Mutating an antibody against a Paraburkholderia helix-turn-helix protein

The target, a helix-turn-helix protein from Paraburkholderia, or possibly one domain of it: MLGRALAKARIESGRTQEQVANHLGVDTQTISRQERGTNWPTLSRLIEFSDLYEIPVVTLLTPPSPETGLIGKLNEQLNNLDKEDRTLALHLMSDVCARLVKARTQRKR

The starting antibody Fv, with its heavy and light variable domains: VH: EVQLVQSGPELKKPGASVKVSCKASGYIFEDDAINWVRQAPGQGLEWMGWINAADGEPTYADDFKGRFVFSLDTSVSTAYLQISSLKAEDTAVYYCERHPPGSNWGQGTLVTVSS VL: DIQVTQSPSSLSASVGDRVTITCITSTDIKDFLNWYQQKPGKVPKLLISGATSLQPGVPSRFSGSGSGTDFTLTISSLQPEDVATYYCLQGRKPPLTFGQGTKVEIK

Computed backbone of the complex, before any changes:
């Protein structure tokens, strides 16, 4: 599922597996295996794919399910923003999530 | 060593159907998509759409939604273009191309539709 | 849909001349532009991918430049074997869009 989403995004971006591998500093087989689902990318690598393909990370993680659901609705809202505002929204969300995680860890003290 | 080999020329009457094949070799067929490109006599190149070889999902340009159907047989690494209800204006050379490309075009299939 | 305007539609030049062909797109396509060469009676051949990347086996007299909306294919010294029609293709977003083509001839 994630692998097919990666392959689809790469194909739509017009990039070969070799071009992506060269950009990321890995061999072509690494890209091929991640797209076939035999190896899982790290979160850091997934963010690099998102940046390279100019596709939100949430789009790569969204199952090929109906347009209903929280992630689908969030994606629609992000797609209504231009690229700069979308990047800002993701940075703010990341900061909020990080603060919420810290708050929960501190409550367990 | 990537090669795309297409089926031979077709002569058809209006209203008939035709199925063009494009057999791929030299790469992992399921990794990429296959473009279909039309070139009418004396005209430029026209993108018809592509089919994703991993899942068989086609994408069609607007002018090619309807009578034009892309399909695959992954067991023999082959893509197909089927055209139904043929019209004289369908007379053209039809190319397959690996997408995203290197220099990998099929040799083209001339489809001639005349009464 | 992304419009692609290729110019000129034809040109005639002498052997050794510098030739330029341009493609302008209706929206920013970054570097997602390919250049193809089609010699008379032959299949198209990819010359340049990603606006600037020369394909293996393509003579170094061919080069591509540009990004965003303005792209140029340059032949630094035209040779007799370069007689062909040249097409650009925007590959940023489906539907993919070919330019109308540029027919290059020798005077």
């Amino acid at each position: 599922m994630l692998g097919r989403a990666l392959a689809k995004a790469r194909i739509e971006s017009g990039r070969t597996q070799e071009q992506v591998a060269n950009h990321l500093g890995v061999d072509t087989q690494t890209i091929s295996r991640q797209e076939r689902g035999t190896n899982w990318p790290t979160l850091s690598r997934l963010i690099e794919f998102s940046d390279l393909y100019e596709i939100p990370v949430v789009t790569l993680l969204t199952p090929p399910s109906p347009e209903t659901g929280l992630i689908g609705k969030l994606n629609e809202q992000l797609n209504n923003l231009d690229k700069e505002d979308r990047t800002l929204a993701l940075h703010l969300m990341s900061d909020v999530c990080a603060r919420l995680v810290k708050a929960r860890t501190q409550r367990k003290r | 060593e990537v090669q795309l080999v297409q089926s031979g020329p077709e002569l058809k009457k209006p209203g008939a159907s035709v199925k063009v094949s494009c057999k791929a070799s030299g790469y992992i067929f399921e990794d990429d998509a296959i473009n279909w490109v039309r070139q009418a006599p004396g005209q430029g190149l026209e993108w018809m759409g592509w089919i994703n070889a991993a899942d068989g999902e086609p994408t069609y340009a607007d002018d090619f939604k309807g009578r034009f159907v892309f399909s695959l047989d992954t067991s023999v690494s082959t893509a197909y273009l089927q055209i139904s209800s043929l019209k004289a204006e369908d007379t053209a050379v039809y190319y397959c191309e690996r997408h995203p490309p290197g220099s990998n075009w099929g040799q083209g299939t001339l489809v001639t539709v005349s009464s | 849909d992304i419009q692609v305007t290729q110019s000129p539609s034809s040109l005639s030049a002498s052997v050794g001349d510098r030739v330029t062909i341009t493609c302008i797109t209706s929206t920013d396509i970054k570097d997602f532009l390919n250049w193809y060469q089609q010699k008379p009676g032959k299949v198209p051949k990819l010359l340049i991918s990603g606006a600037t990347s020369l394909q293996p086996g393509v003579p170094s007299r061919f080069s591509g430049s540009g990004s965003g909306t303005d792209f140029t294919l340059t032949i630094s010294s035209l040779q007799p074997e370069d007689v062909a029609t040249y097409y650009c293709l925007q590959g940023r977003k489906p539907p993919l869009t070919f330019g109308q083509g540029t027919k290059v001839e020798i005077k």

The site spans a target helix carrying Arg4, Lys8, Arg10, Ile11, Glu12 and Ser13, the Gly14-Arg15-Thr16 loop, and the next helix at Gln17 and Glu18, with Arg36 and Glu54 nearby. Numbering runs sequentially along each chain. Antibody residues are marked heavy or light, and their contact partners belong to the target.

All structures are computed, and each effect comes from comparing modelled interfaces, not from measurement.

What happens when heavy Asp31 goes to Gly?

Prediction: computed binding goes down sharply. In CDR-H1, the aspartate lies against Gln17 and hydrogen bonds through its backbone to Arg10. With glycine, the antibody has no reliable placement. Losing an acidic side chain beside an arginine, or loosening the loop, could be responsible.

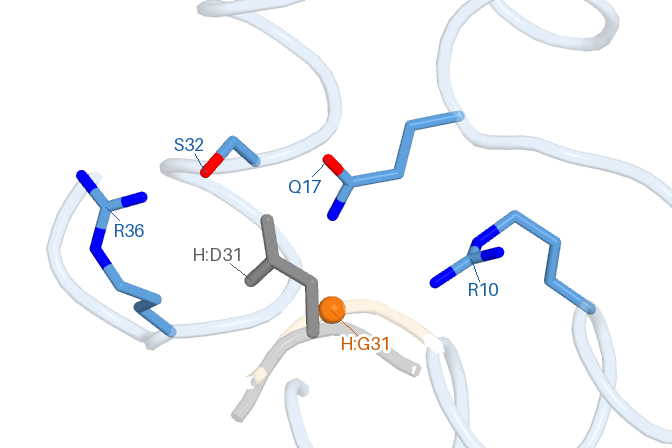
Heavy Asp31 to Gly near target Arg10, Gln17 and Arg36, with the old side chain gray, the new one orange and target residues blue. In every panel, a dashed line is a polar contact in that particular model; some don't hold up in repeat predictions, and the text doesn't count them.

What about heavy Glu57 to Ile with light Phe32 to Pro?

Prediction: binding is essentially unchanged. The CDR-H2 glutamate's salt bridge to Lys8 disappears. In CDR-L1, the ring that rested on Ser13 and Arg15 becomes a proline that only grazes Ser13 and Gly14. Light Asp31 gains a salt bridge to Arg15, perhaps compensating, though light Arg92 brings a like charge close to it. The pair is not kept.

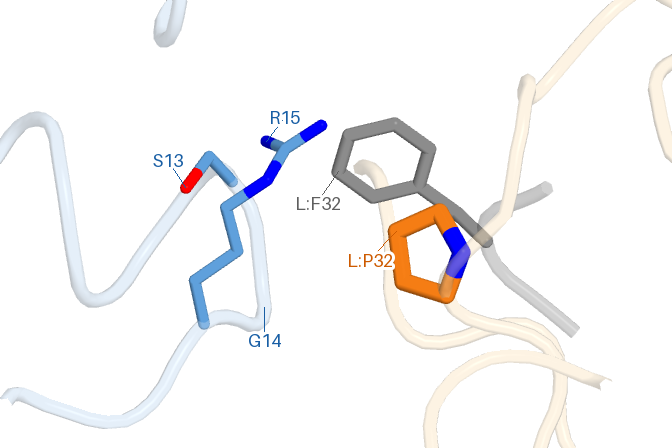
Light Phe32 to Pro beside target Ser13, Gly14 and Arg15.

How do heavy Ala53 to Gly and heavy Ala54 to Val fare together?

Prediction: affinity stays about level. Neither CDR-H2 alanine has a lasting contact, nor does the new glycine. The valine reaches Arg4 and Ala7, and heavy Asp55 pairs with Lys8, but these additions bring no net benefit. The starting design remains the running best.

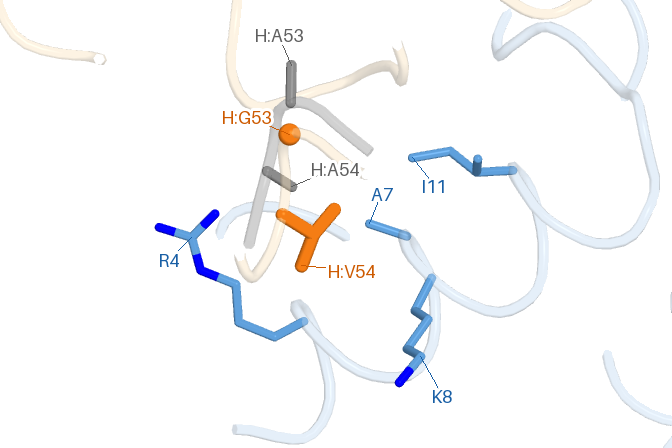
Heavy Ala53 to Gly and Ala54 to Val near target Arg4, Ala7 and Lys8, with the old binder overlaid on the new pose.

What does heavy Asp31 to Met do?

Prediction: it greatly weakens binding. The Arg10 and Gln17 contacts give way to an uncertain pose. Since a long side chain does as poorly as glycine, aspartate's charge or short polar shape probably matters more than simply filling space.

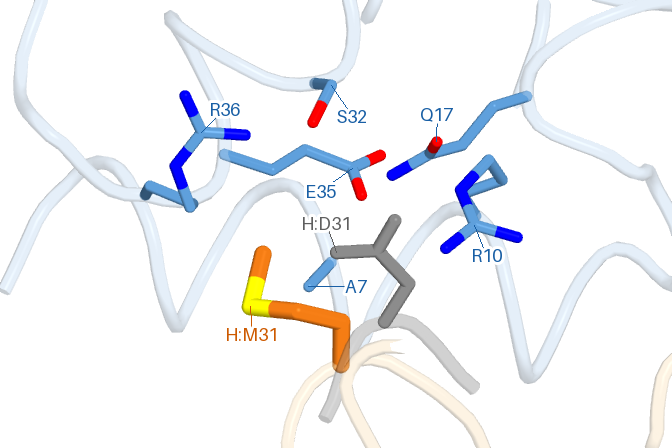
Heavy Asp31 to Met among target Arg10, Gln17, Glu35 and Arg36.

And heavy Pro101 to Tyr?

Prediction: the mutant outperforms the running best in silico. This CDR-H3 proline makes no consistent contact, whereas tyrosine reaches Thr16. The ring plausibly adds buried surface at the end of the target loop. The mutation is carried forward.

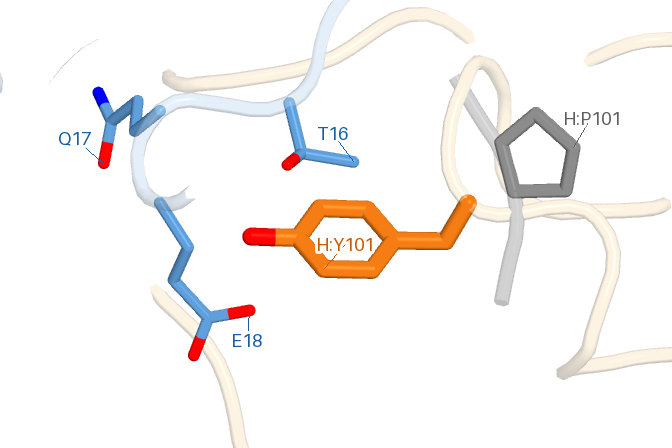
Heavy Pro101 to Tyr beside target Thr16, Gln17 and Glu18.

What follows from light Gly91 to Phe?

Prediction: binding is improved. The CDR-L3 glycine only brushes Gly14, while phenylalanine settles against it. A target glycine leaves its backbone exposed, which likely suits a flat ring. This becomes the running best, and in its model heavy Tyr101 also touches and hydrogen bonds to Glu18.

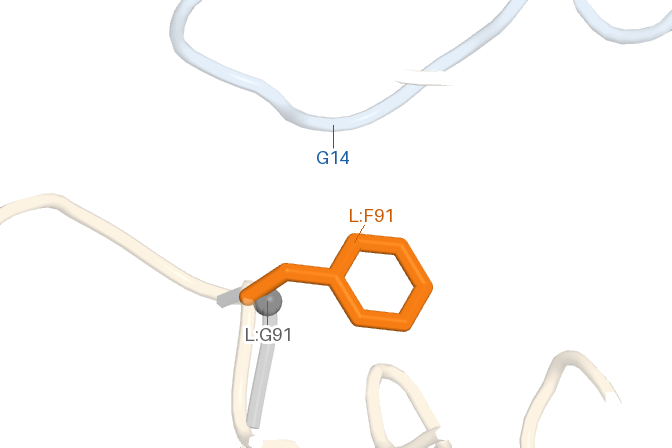
Light Gly91 to Phe next to target Gly14.

How does heavy Pro100 to Leu compare?

Prediction: affinity is far lower. Leucine covers the same Gly14, Arg15 and Thr16 as proline, but heavy His99 loses its hydrogen bond to the Ile11 backbone and heavy Tyr101 loses its bond to Glu18. Proline's rigid ring may hold CDR-H3 in a shape that positions its neighbours.

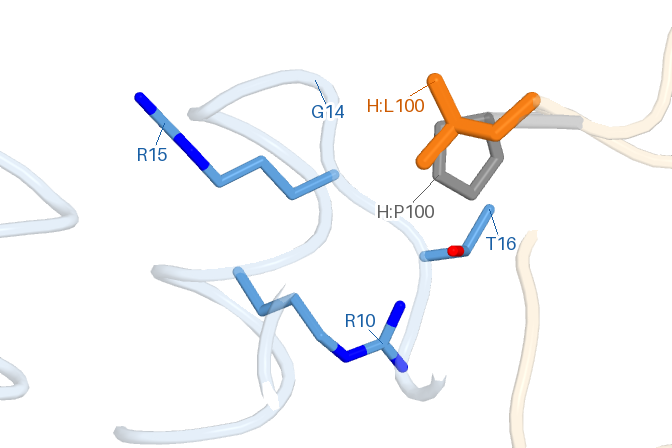
Heavy Pro100 to Leu beside target Gly14, Arg15 and Thr16.

What if heavy Asp32 goes to Tyr and light Phe91 to Ser?

Prediction: the pair underperforms by a wide margin in silico. The CDR-H1 salt bridge to Arg10 is traded for a glancing touch on Ile11, and serine leaves Gly14 without its ring. The bond from heavy Tyr101 to Glu18 also goes. New contacts, heavy Asp55 with Lys8 and heavy Pro100 with Ile11, do not make up for this. Either mutation could be the main cause.

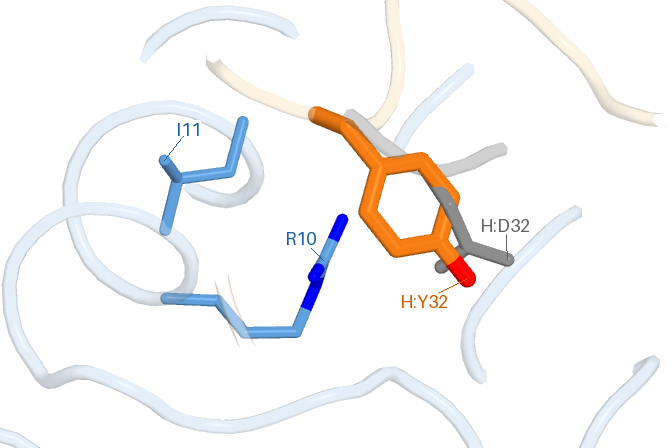
Heavy Asp32 to Tyr near target Arg10 and Ile11.

What comes of heavy Tyr101 to Asp with light Phe91 to Tyr?

Prediction: computed binding hardly moves. Aspartate gives up Glu18 and only skims Thr16, which heavy Pro100 no longer lies against. The light tyrosine still covers Gly14, and heavy Ala33 picks up Ile11. Either aromatic ring seems workable at light 91, although the two effects cannot be separated. Neither mutation is adopted.

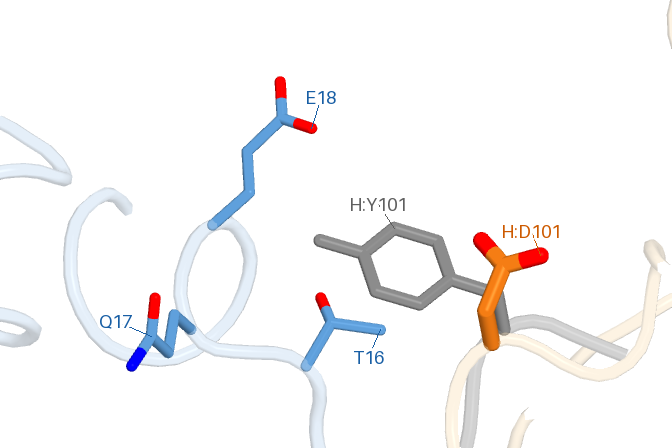
Heavy Tyr101 to Asp near target Thr16, Gln17 and Glu18.

Where does heavy Pro100 to Ser lead?

Prediction: binding is greatly reduced. Proline's fit along Gly14, Arg15 and Thr16 is lost, and the complex cannot be modelled with confidence. Serine offers less nonpolar surface and, like leucine, lacks proline's backbone restraint.

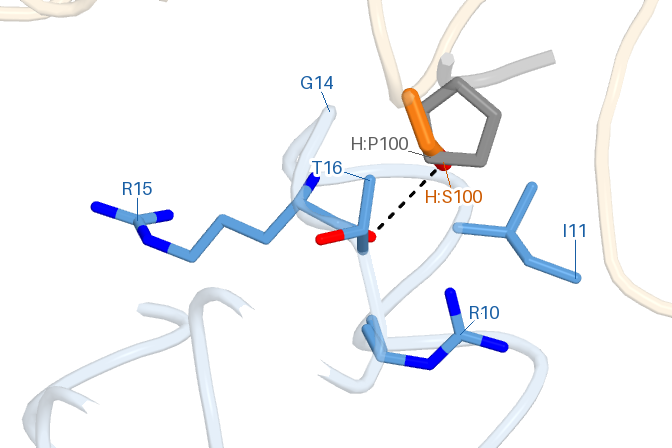
Heavy Pro100 to Ser with target Arg10, Ile11 and the Gly14 to Thr16 loop.

What is the effect of heavy Tyr101 to Ile?

Prediction: computed binding falls steeply. Isoleucine keeps neither the Thr16 contact nor the Glu18 hydrogen bond. Yet aspartate gave up most of this at no net cost in its paired mutant, so lost contacts hardly explain the drop. A side chain branched next to the backbone may sit poorly in this loop.

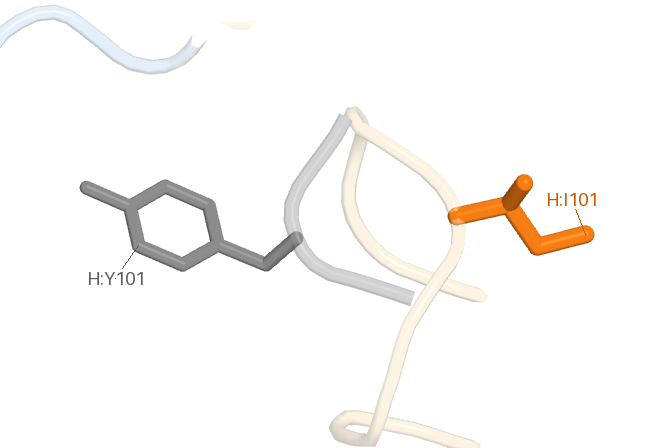
Heavy Tyr101 to Ile, with the old binder overlaid on the new pose and no target residue near enough to draw.

How about heavy Tyr101 to Arg alongside light Phe32 to Tyr?

Prediction: affinity is lower. Arginine exchanges the ring's contacts with Thr16 and Glu18 for a salt bridge to Glu18. The light tyrosine hydrogen bonds to Arg15, where phenylalanine lay against Gly14 and Arg15, and heavy Ala33 meets Ile11. Exposed polar pairings may not repay the lost packing, but neither mutation can be singled out.

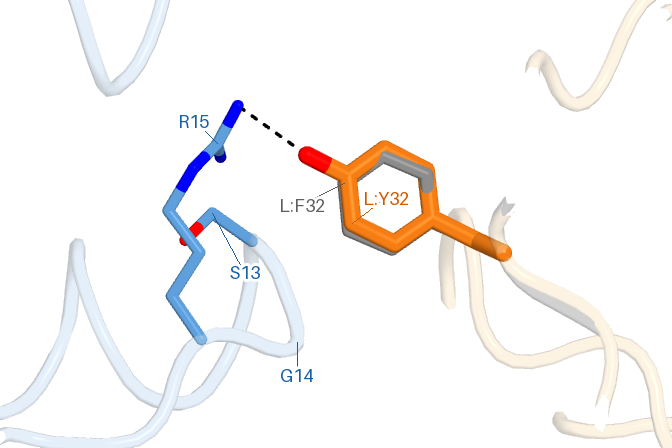
Light Phe32 to Tyr near target Ser13, Gly14 and Arg15, with the old binder overlaid on the new pose.

What do heavy Asn52 to Met and heavy Ala54 to Val do together?

Prediction: they strengthen binding. Asparagine only grazed Lys8 and Ile11, while methionine lies across both and Glu12. Valine reaches Arg4 and Lys8, which alanine did not. Heavy Asp55 now nestles against Lys8 in a salt bridge, though heavy His99 loses its bond to the Ile11 backbone. Ile11 and the carbon stems of the charged residues probably form a patch that suits nonpolar side chains. Both mutations join the running best.

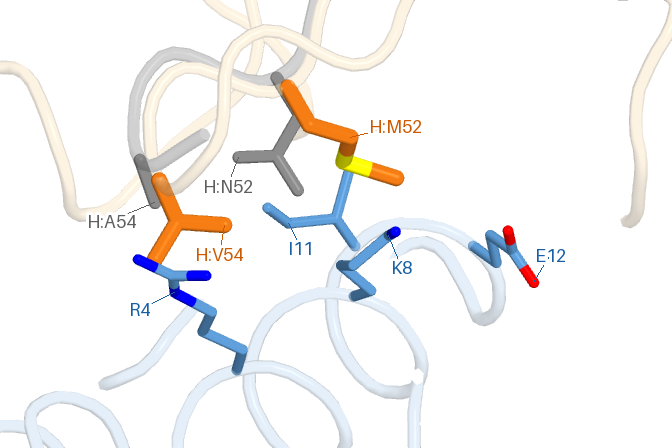
Heavy Asn52 to Met and Ala54 to Val along target Arg4, Lys8, Ile11 and Glu12.

What happens with heavy Tyr101 to Ser?

Prediction: binding is about the same. Serine loses Glu18 and makes only faint contact with Thr16. The ring is evidently dispensable in this background, so its earlier benefit may have come partly from removing proline. The running best keeps tyrosine.

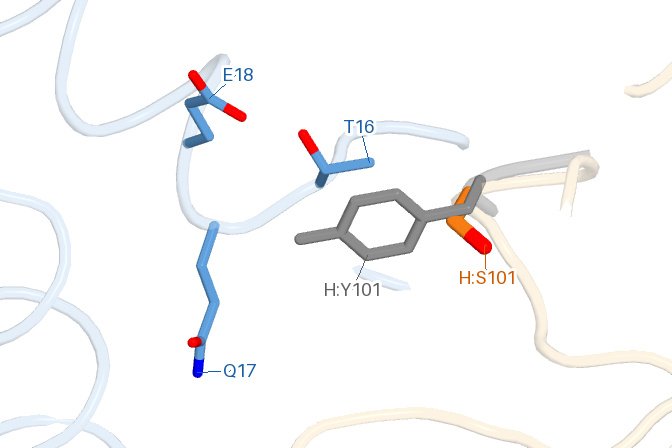
Heavy Tyr101 to Ser beside target Thr16, Gln17 and Glu18.

And heavy Met52 to Asn combined with heavy Tyr101 to Asp?

Prediction: the mutant underperforms in silico. Asparagine retreats from Glu12 and just skims Lys8 and Ile11. Heavy Val54 shifts from Lys8 to Ala7, and heavy Asp55 no longer rests against Lys8. Aspartate at 101 again drops Glu18 and most of its Thr16 contact. Since small polar residues were tolerated there before, losing methionine is the likelier cause, though this is not isolated.

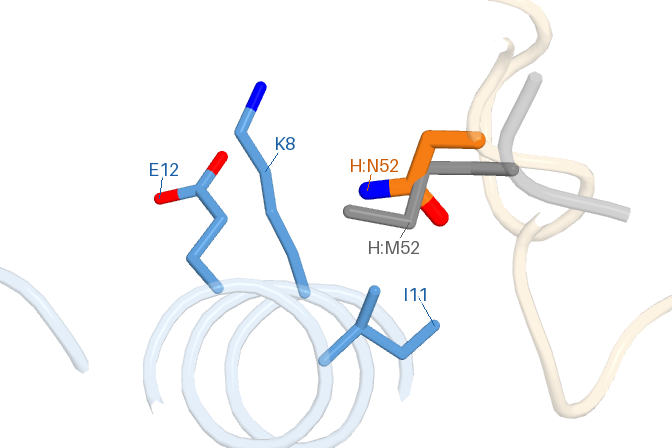
Heavy Met52 to Asn near target Lys8, Ile11 and Glu12.

How do heavy Asp31 to Val and heavy Val54 to Glu fare?

Prediction: computed binding goes down a long way. In the running best, heavy Asp31 also hydrogen bonds to Gln17 and forms a salt bridge with Arg36. Valine loses both, retaining the backbone bond to Arg10 and a touch on Gln17. The new glutamate rests on Arg4 without a salt bridge, and both it and heavy Asp55 let go of Lys8. Heavy His99 regains its Ile11 bond. The result fits the earlier sensitivity of heavy 31, but both mutations may contribute.

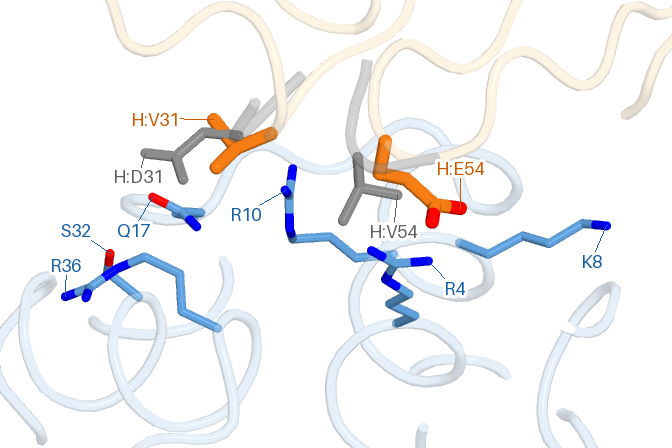
Heavy Asp31 to Val and Val54 to Glu with target Arg4, Lys8, Arg10, Gln17 and Arg36.

What does light Phe32 to Gln change?

Prediction: affinity is much as before. The ring's contact with Gly14 and Arg15 is replaced by a hydrogen bond to the Ser13 backbone, apparently an even exchange. Phenylalanine stays.

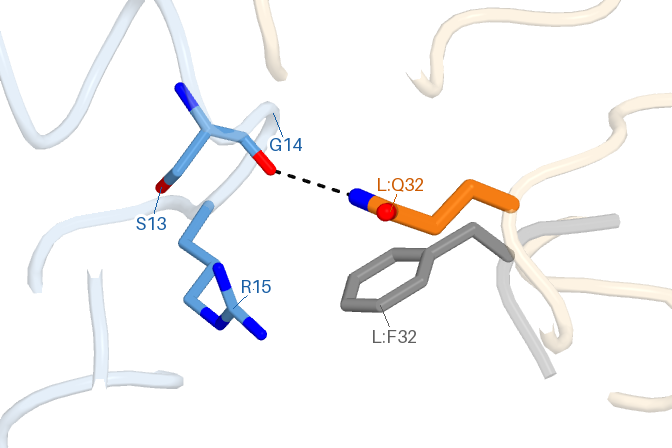
Light Phe32 to Gln beside target Ser13, Gly14 and Arg15.

What about heavy Pro100 to Trp?

Prediction: binding is severely weakened. No dependable pose remains in place of proline's fit on Gly14, Arg15 and Thr16. Tryptophan may be too bulky, but the leucine and serine results suggest that losing proline's shape is the shared problem.

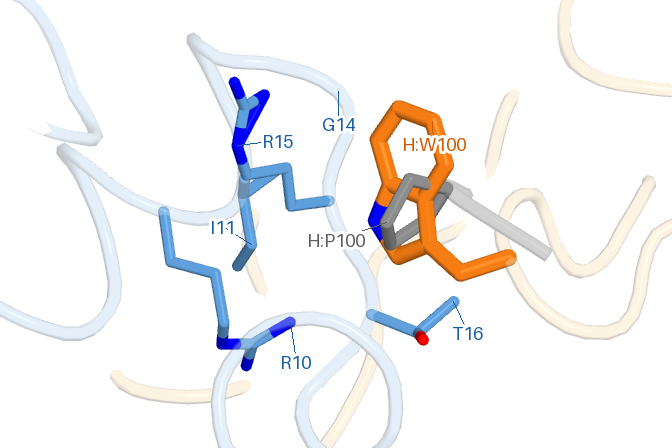
Heavy Pro100 to Trp placed on the earlier design's pose, near target Arg10, Gly14, Arg15 and Thr16.

The best design overall carries heavy Asn52 to Met, heavy Ala54 to Val, heavy Pro101 to Tyr and light Gly91 to Phe. Its interface is modelled with confidence, and it far outperforms the start in silico.

Its sequence: VH: EVQLVQSGPELKKPGASVKVSCKASGYIFEDDAINWVRQAPGQGLEWMGWIMAVDGEPTYADDFKGRFVFSLDTSVSTAYLQISSLKAEDTAVYYCERHPYGSNWGQGTLVTVSS VL: DIQVTQSPSSLSASVGDRVTITCITSTDIKDFLNWYQQKPGKVPKLLISGATSLQPGVPSRFSGSGSGTDFTLTISSLQPEDVATYYCLQFRKPPLTFGQGTKVEIK

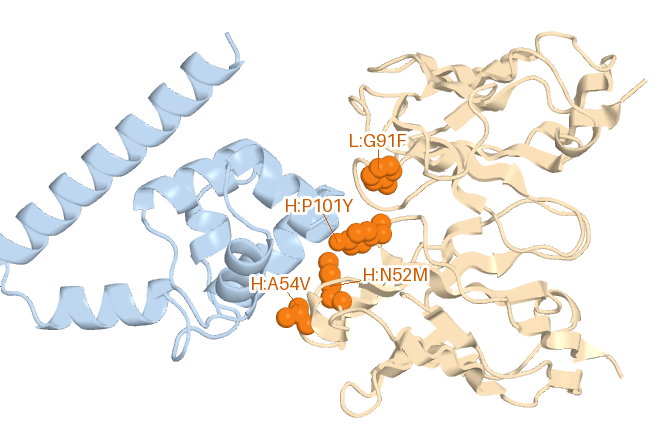
The whole final complex, with the target pale blue, the antibody pale orange and side chains that differ from the start as orange spheres.

For this target, the predictions favor acidic residues at heavy 31 and 32, facing Arg10, Gln17 and Arg36, and proline at heavy 100 against the Gly14 to Thr16 loop. Every replacement of heavy Asp31 or Pro100 comes with a large predicted loss, while the evidence for heavy Asp32 rests on a paired mutant. They also favor an aromatic ring at light 91 over Gly14, and the nonpolar pair of heavy Met52 and Val54 along Arg4, Lys8, Ile11 and Glu12. Around these, heavy Trp50 meets Glu12, heavy Asp55 and Glu57 pair with Lys8, and light Lys30 and Arg92 pair with target Glu54.

There is more freedom at light 32, where glutamine matches phenylalanine, and at heavy 101, where serine matches tyrosine but isoleucine and the original proline are best avoided. Above all, the predictions argue against disturbing the CDR-H1 aspartates or heavy Pro100, and against trading close packing for a salt bridge on the assumption that it must help.